# Antibody Fv variants against a DUF2218 domain-containing protein

A helical tryptophan marks this site on the target, a DUF2218 domain-containing protein. The surface also includes a phenylalanine, a methionine and a proline, along with a lysine and a glutamate that offer opposite charges.

Target sequence: MKSTTHLLTNDGKRIAKRLVNHWKHKFEVQETEQDFKILMPTATITLAPETEQLNVAIDSQLDDHNHLEKVVLDHLNRMAQQEFQVEWQH

Starting Fv: VH: QVQLVQSGAEVKKPGASVKVSCKASGYTFTSYRIHWVRQAPGQGLEWMGYINPYNGGTKYAQNFQDRVTMTRDTSISTAYMELSRLRSDDTAVYYCARSTIEGPSDDFQYWGQGTTVTVSS VL: DIVMSQSPSSLSASVGDRVTITCKSSQSVFEDEVGVNLLAWYQQKPGKSPKLLIYWASRRASGVPDRFSGSGSGTDFTLTISSLQPEDFATYYCQQYYSGVTFGQGTKLEIK

All structures here are computed, and every statement about binding is a prediction from a modeled interface, with nothing measured. Numbering runs sequentially along each chain instead of following an antibody scheme.

In the starting model, light-chain CDR-L1 reaches target residues including Trp23, Lys26, Phe27, Met40 and Thr42. Heavy-chain Arg33 and Asn52 engage target Glu28, while CDR-H3 lies against target Leu39, Met40 and Pro41. Each mutant is built on and compared with the working design, the best one so far.

## 1. Light-chain Val34Ser/Val36Tyr

Light-chain Val34Ser/Val36Tyr is predicted to impair binding severely. The two CDR-L1 valines share target Thr42, with Val34 also covering Met40 and Val36 covering Leu62. The mutant cannot be placed reliably, so its contacts are unknown. Serine may offer too little nonpolar surface, or tyrosine too much bulk, but the pair does not separate these effects. Both valines stay.

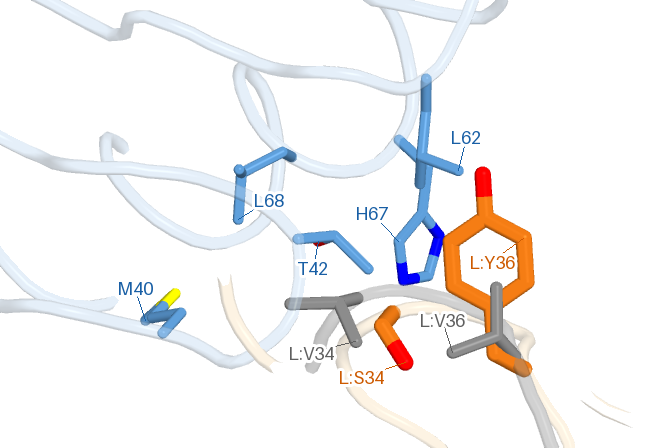
Light-chain Val34Ser/Val36Tyr is laid onto the earlier pose, with old side chains gray, new ones orange, and target Met40, Thr42, Leu62, His67 and Leu68 blue. Each close-up shows one of several predicted models, with close polar atoms joined by dashes; the discussion ignores those that don't recur across predictions.

## 2. Heavy-chain Tyr54Arg

Heavy-chain Tyr54Arg, in CDR-H2, is expected to help. Tyrosine rests against target Gln30; arginine keeps that contact and adds a salt bridge to target Glu28. Elsewhere, light-chain Asp32 gains a salt bridge to target Lys26. A positive side chain plausibly suits the acidic neighborhood of Glu28, and the substitution enters the working design.

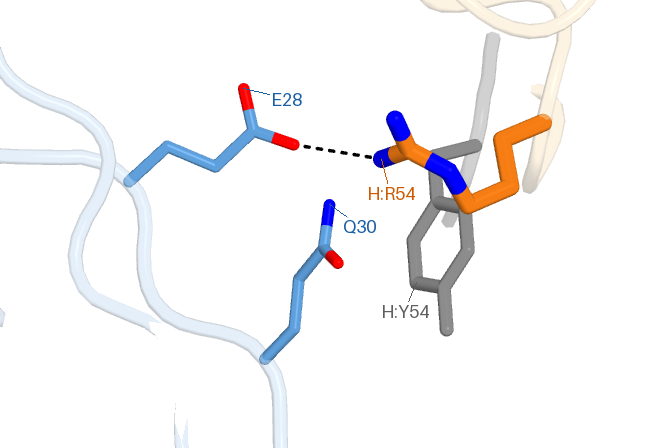
Heavy-chain Tyr54Arg is shown with target Glu28 and Gln30.

## 3. Light-chain Glu33Ile

With light-chain Glu33Ile, the Fv is more likely to bind, by the model. This CDR-L1 glutamate lies against target Trp23 and Phe27, hydrogen-bonds to Trp23 and pairs with Lys26. Isoleucine gives up those polar side-chain interactions but nestles among target Trp23, Lys26, Phe27, Met40 and Val71, preserving the backbone hydrogen bond to His67.

Light-chain Asp32 also loses its salt bridge, so better filling of this largely hydrophobic pocket appears to outweigh the charge pairing. Isoleucine is carried forward.

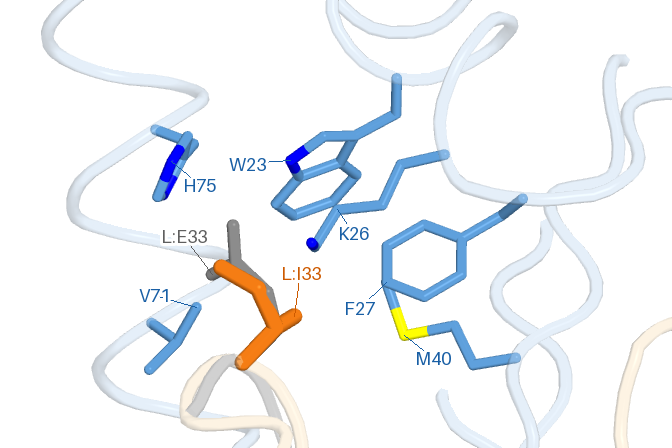
Light-chain Glu33Ile appears among target Trp23, Lys26, Phe27, Met40 and Val71.

## 4. Heavy-chain Pro104Leu

Heavy-chain Pro104Leu scores below the working design. The CDR-H3 proline sits on target strand residues Leu39 and Met40, whereas leucine meets Phe27 and Pro41 instead. Light-chain Ile33 also loses touch with target Lys26. Proline is kept; its compact ring may fit the strand better or hold the loop in shape.

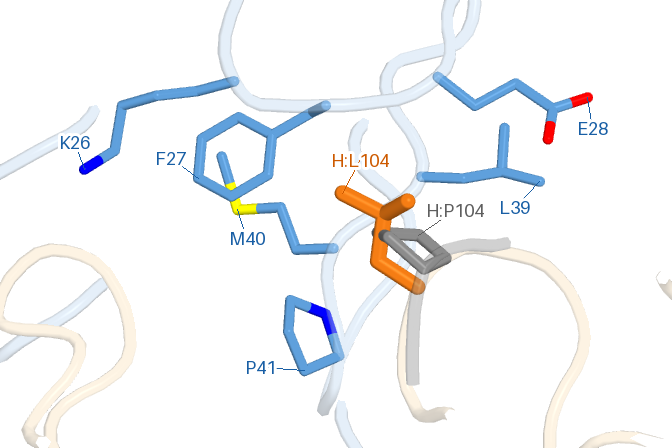
Heavy-chain Pro104Leu is drawn beside target Phe27, Leu39, Met40 and Pro41.

## 5. Light-chain Ile33Trp

Light-chain Ile33Trp is expected to hurt badly. Isoleucine fits between the target's aromatic rings, Met40 and Val71, but with tryptophan the model finds no dependable binding arrangement. The indole is probably too large for the pocket, though there are no reliable new contacts to confirm it. Isoleucine remains.

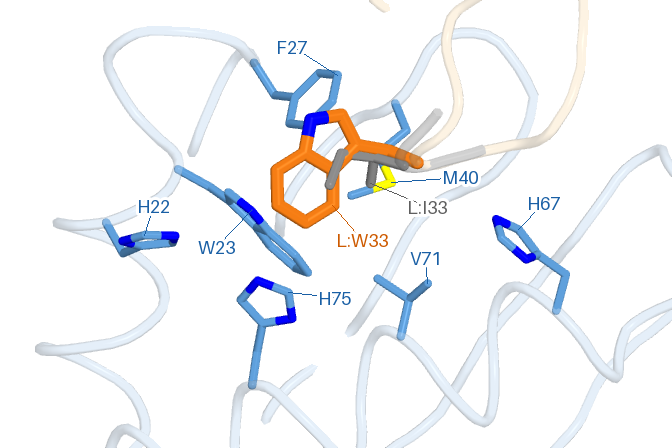
Light-chain Ile33Trp is shown with target Trp23, Phe27, Met40, His67 and Val71.

## 6. Light-chain Ile33Phe

Light-chain Ile33Phe scores far below the working design and is dropped. The complex again becomes uncertain, leaving nothing to compare with isoleucine's packing around target Trp23. Together, the two aromatic mutants suggest that hydrophobicity alone is insufficient and that the pocket prefers a smaller, aliphatic shape.

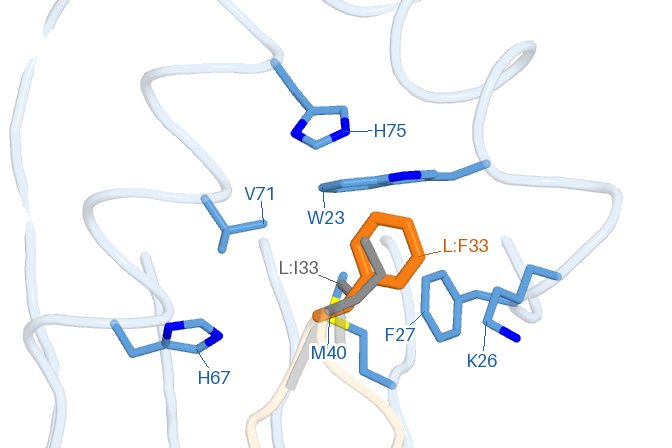
Target Trp23, Phe27, Met40 and Val71 accompany light-chain Ile33Phe.

## 7. Light-chain Glu31Met

Light-chain Glu31Met is predicted to impair binding. Glutamate, in CDR-L1, forms a salt bridge with target Lys26 and leans on Phe27. Methionine retains Phe27 and reaches target Pro41, but cannot pair with the lysine, and light-chain Ile33 loses target Val71. The added nonpolar contact apparently fails to cover these losses, so glutamate stays.

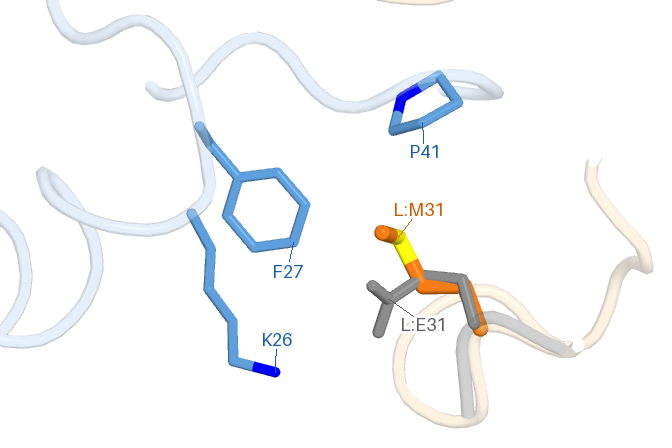
Light-chain Glu31Met appears with target Lys26, Phe27 and Pro41.

## 8. Heavy-chain Ile101Arg/Glu102Pro

Heavy-chain Ile101Arg/Glu102Pro is predicted to improve binding greatly. In CDR-H3, Ile101 only grazes target Pro41 and Gln61, while arginine settles against Gln61. Position 102 just brushes target Leu39 both before and after.

So modest a contact change hardly explains the size of the gain. Proline may stiffen the loop, or the more positive charge may help, but neither substitution is tested alone. Both join the working design.

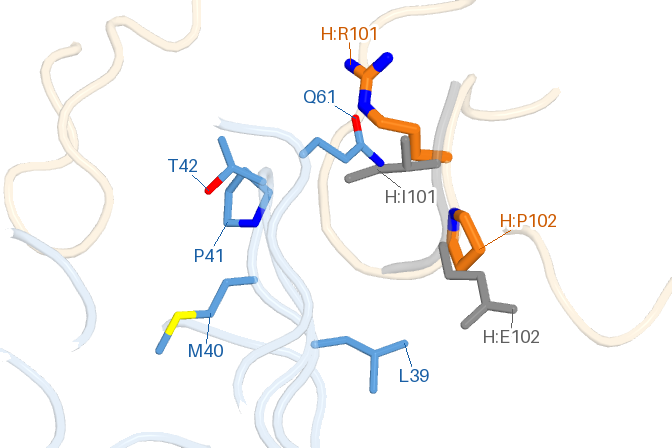
Heavy-chain Ile101Arg/Glu102Pro is drawn with target Leu39, Met40, Pro41, Thr42 and Gln61.

## 9. Light-chain Tyr98Arg

Light-chain Tyr98Arg leaves predicted binding about the same. The CDR-L3 tyrosine makes only glancing contact with target Lys26. Arginine brings a like charge near that lysine, while light-chain Val34 gains contact with target Pro41. These effects may cancel, or this peripheral position may matter little. Tyrosine is retained.

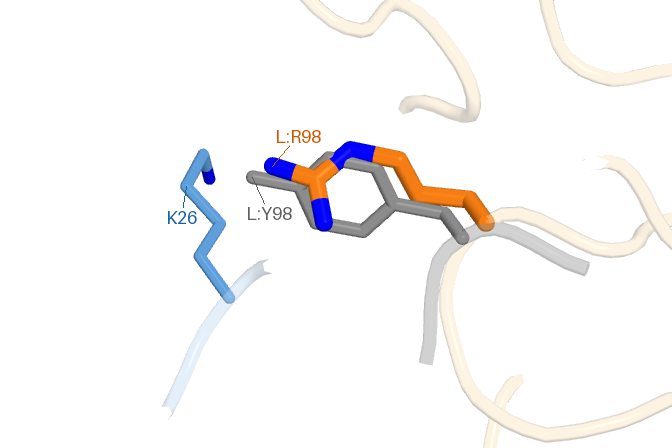
Light-chain Tyr98Arg is shown beside target Lys26.

## 10. Heavy-chain Arg54Lys

Heavy-chain Arg54Lys scores roughly level with the working design, which keeps arginine. Lysine lacks the salt bridge to target Glu28 and only skims Gln30. That particular bridge therefore seems dispensable, and arginine's earlier advantage over tyrosine may owe more to general positive charge.

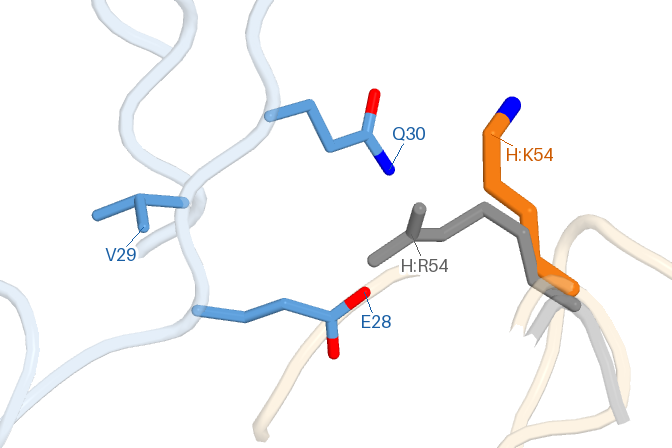
Heavy-chain Arg54Lys appears alongside target Glu28, Val29 and Gln30.

## 11. Light-chain Val36Asn

Light-chain Val36Asn makes the Fv much less likely to bind, by the model. Valine lies against target Thr42 and Leu62; asparagine leaves Thr42 and scarcely reaches Leu62. New packing between light-chain Glu31 and target Lys26 does not compensate. A polar amide seems a poor partner for the methyl groups of these loop residues, and valine stays.

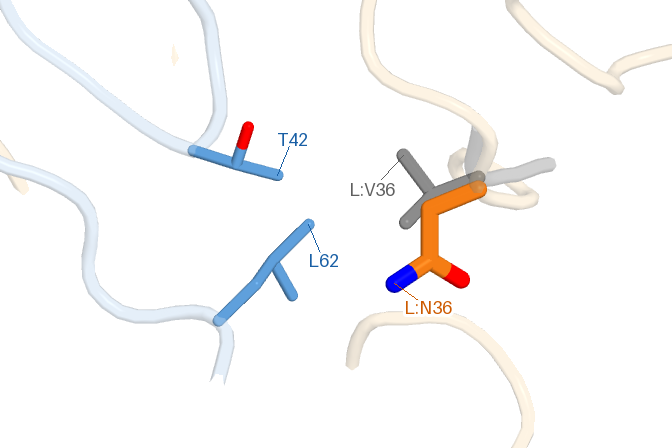
Light-chain Val36Asn is drawn with target Thr42 and Leu62.

## 12. Light-chain Glu31Asp

Light-chain Glu31Asp is expected to hurt. The salt bridge to target Lys26 survives, but light-chain Ile33 and Val34 both lose target Met40, and Val34 picks up target Phe27 and Pro41. The shorter acid may pull CDR-L1 out of position to reach the lysine. Glutamate is kept.

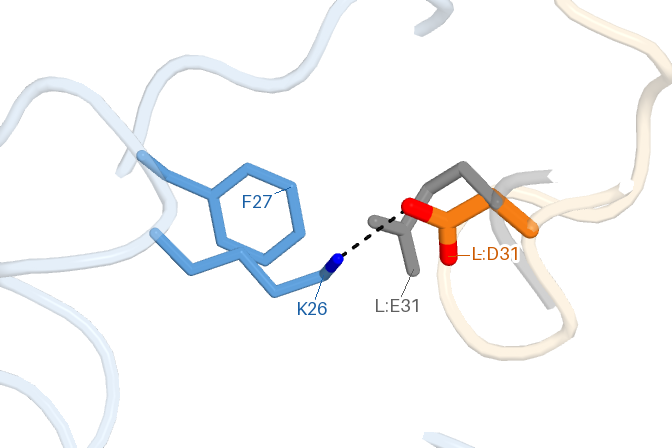
Target Lys26 and Phe27 are shown with light-chain Glu31Asp.

## 13. Heavy-chain Ser99Asn

Heavy-chain Ser99Asn scores above the working design and is adopted. Neither side chain at this CDR-H3 position makes lasting contact with the target. Elsewhere, heavy-chain Arg54 exchanges its salt bridge with target Glu28 for a hydrogen bond to the Val29 backbone, and light-chain Val34 gains target Pro41. The benefit is presumably indirect, perhaps through loop shape; the contacts leave the cause open.

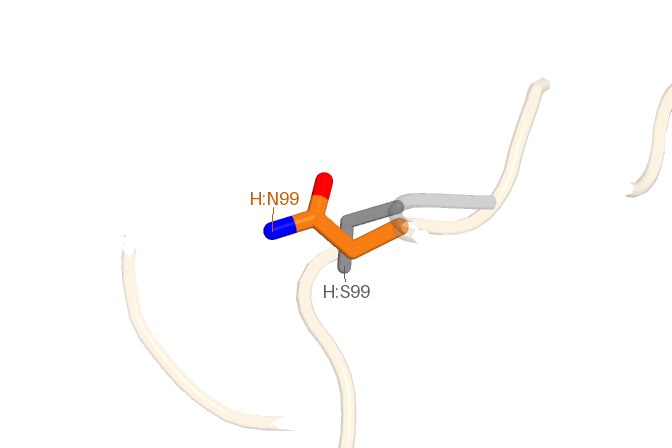
Heavy-chain Ser99Asn is shown with no target residue near enough to draw.

## 14. Heavy-chain Pro104Val

By the model, heavy-chain Pro104Val is less likely to bind. Proline now spans target Phe27, Leu39, Met40 and Pro41, and valine holds all but Leu39. Heavy-chain Arg54 also returns from target Val29 to Glu28. Leucine loses Leu39 too, suggesting that this contact, or the backbone shape behind it, matters. Proline remains.

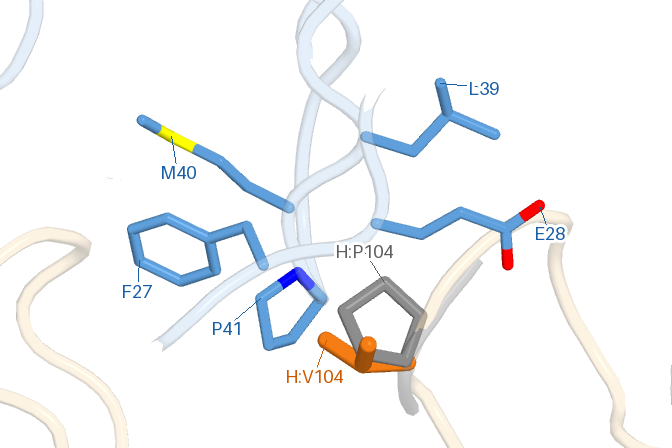
Heavy-chain Pro104Val appears with target Phe27, Leu39, Met40 and Pro41.

## 15. Heavy-chain Arg33Leu/Pro104Ala

Heavy-chain Arg33Leu/Pro104Ala is predicted to impair binding sharply and is discarded. In CDR-H1, leucine forfeits arginine's salt bridge to target Glu28 and finds no stable partner. Alanine reduces proline's broad packing to faint contact with target Leu39 and Pro41. Heavy-chain Arg54 again switches from target Val29 to Glu28, and light-chain Glu31 loses target Phe27. Both substitutions could contribute, in unknown proportions.

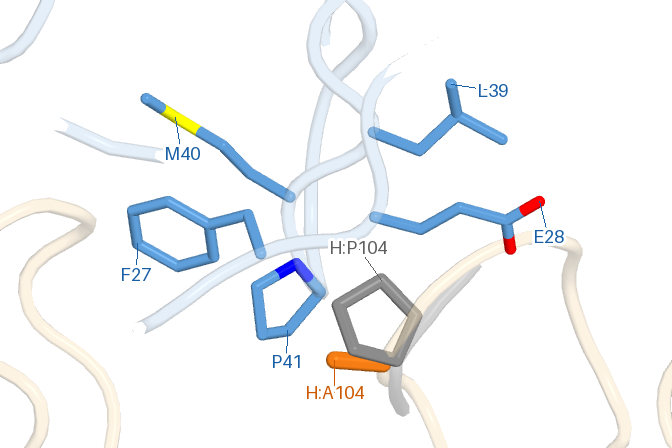
Heavy-chain Pro104Ala is drawn with target Phe27, Glu28, Leu39, Met40 and Pro41.

## The resulting design

The best design overall combines heavy-chain Tyr54Arg/Ser99Asn/Ile101Arg/Glu102Pro with light-chain Glu33Ile. It scores far above the start, and its interface is modeled with confidence.

Final Fv: VH: QVQLVQSGAEVKKPGASVKVSCKASGYTFTSYRIHWVRQAPGQGLEWMGYINPRNGGTKYAQNFQDRVTMTRDTSISTAYMELSRLRSDDTAVYYCARNTRPGPSDDFQYWGQGTTVTVSS VL: DIVMSQSPSSLSASVGDRVTITCKSSQSVFEDIVGVNLLAWYQQKPGKSPKLLIYWASRRASGVPDRFSGSGSGTDFTLTISSLQPEDFATYYCQQYYSGVTFGQGTKLEIK

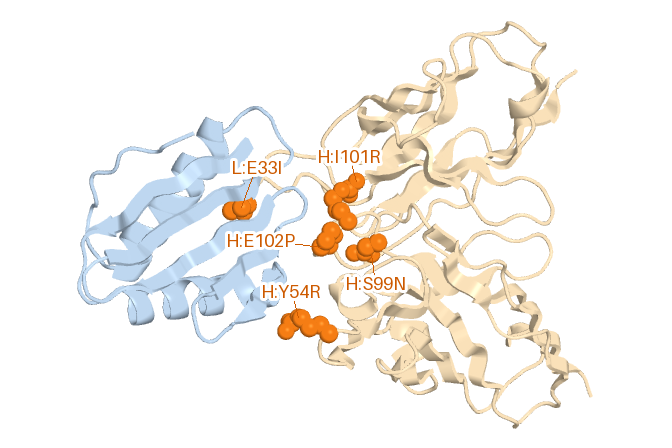
The whole final complex shows the target in pale blue and the binder in pale orange, with side chains that differ from the start as orange spheres.

## What this target wants from a binder

On the light chain, the predictions favor compact aliphatic side chains in CDR-L1: Ile33 in the pocket of target Trp23, Phe27, Met40 and Val71, and Val36 against target Thr42 and Leu62. Light-chain Glu31 appears to supply both the charge and the reach for target Lys26. Light-chain Val34, Leu38 and Trp56 extend the packing, though none is tested alone.

On the heavy chain, they favor Pro104 over target Leu39 and Met40, and a positive residue at position 54. Heavy-chain Asn99 and the Arg101/Pro102 pair are also preferred despite little direct contact. Heavy-chain Arg33 and Asn52 provide polar partners for target Glu28, although their individual contributions are unresolved.

The model argues against aromatic bulk at light-chain 33, a polar amide at light-chain 36, a shorter or neutral replacement for light-chain Glu31, and exchanging heavy-chain Pro104 for an open-chain aliphatic residue.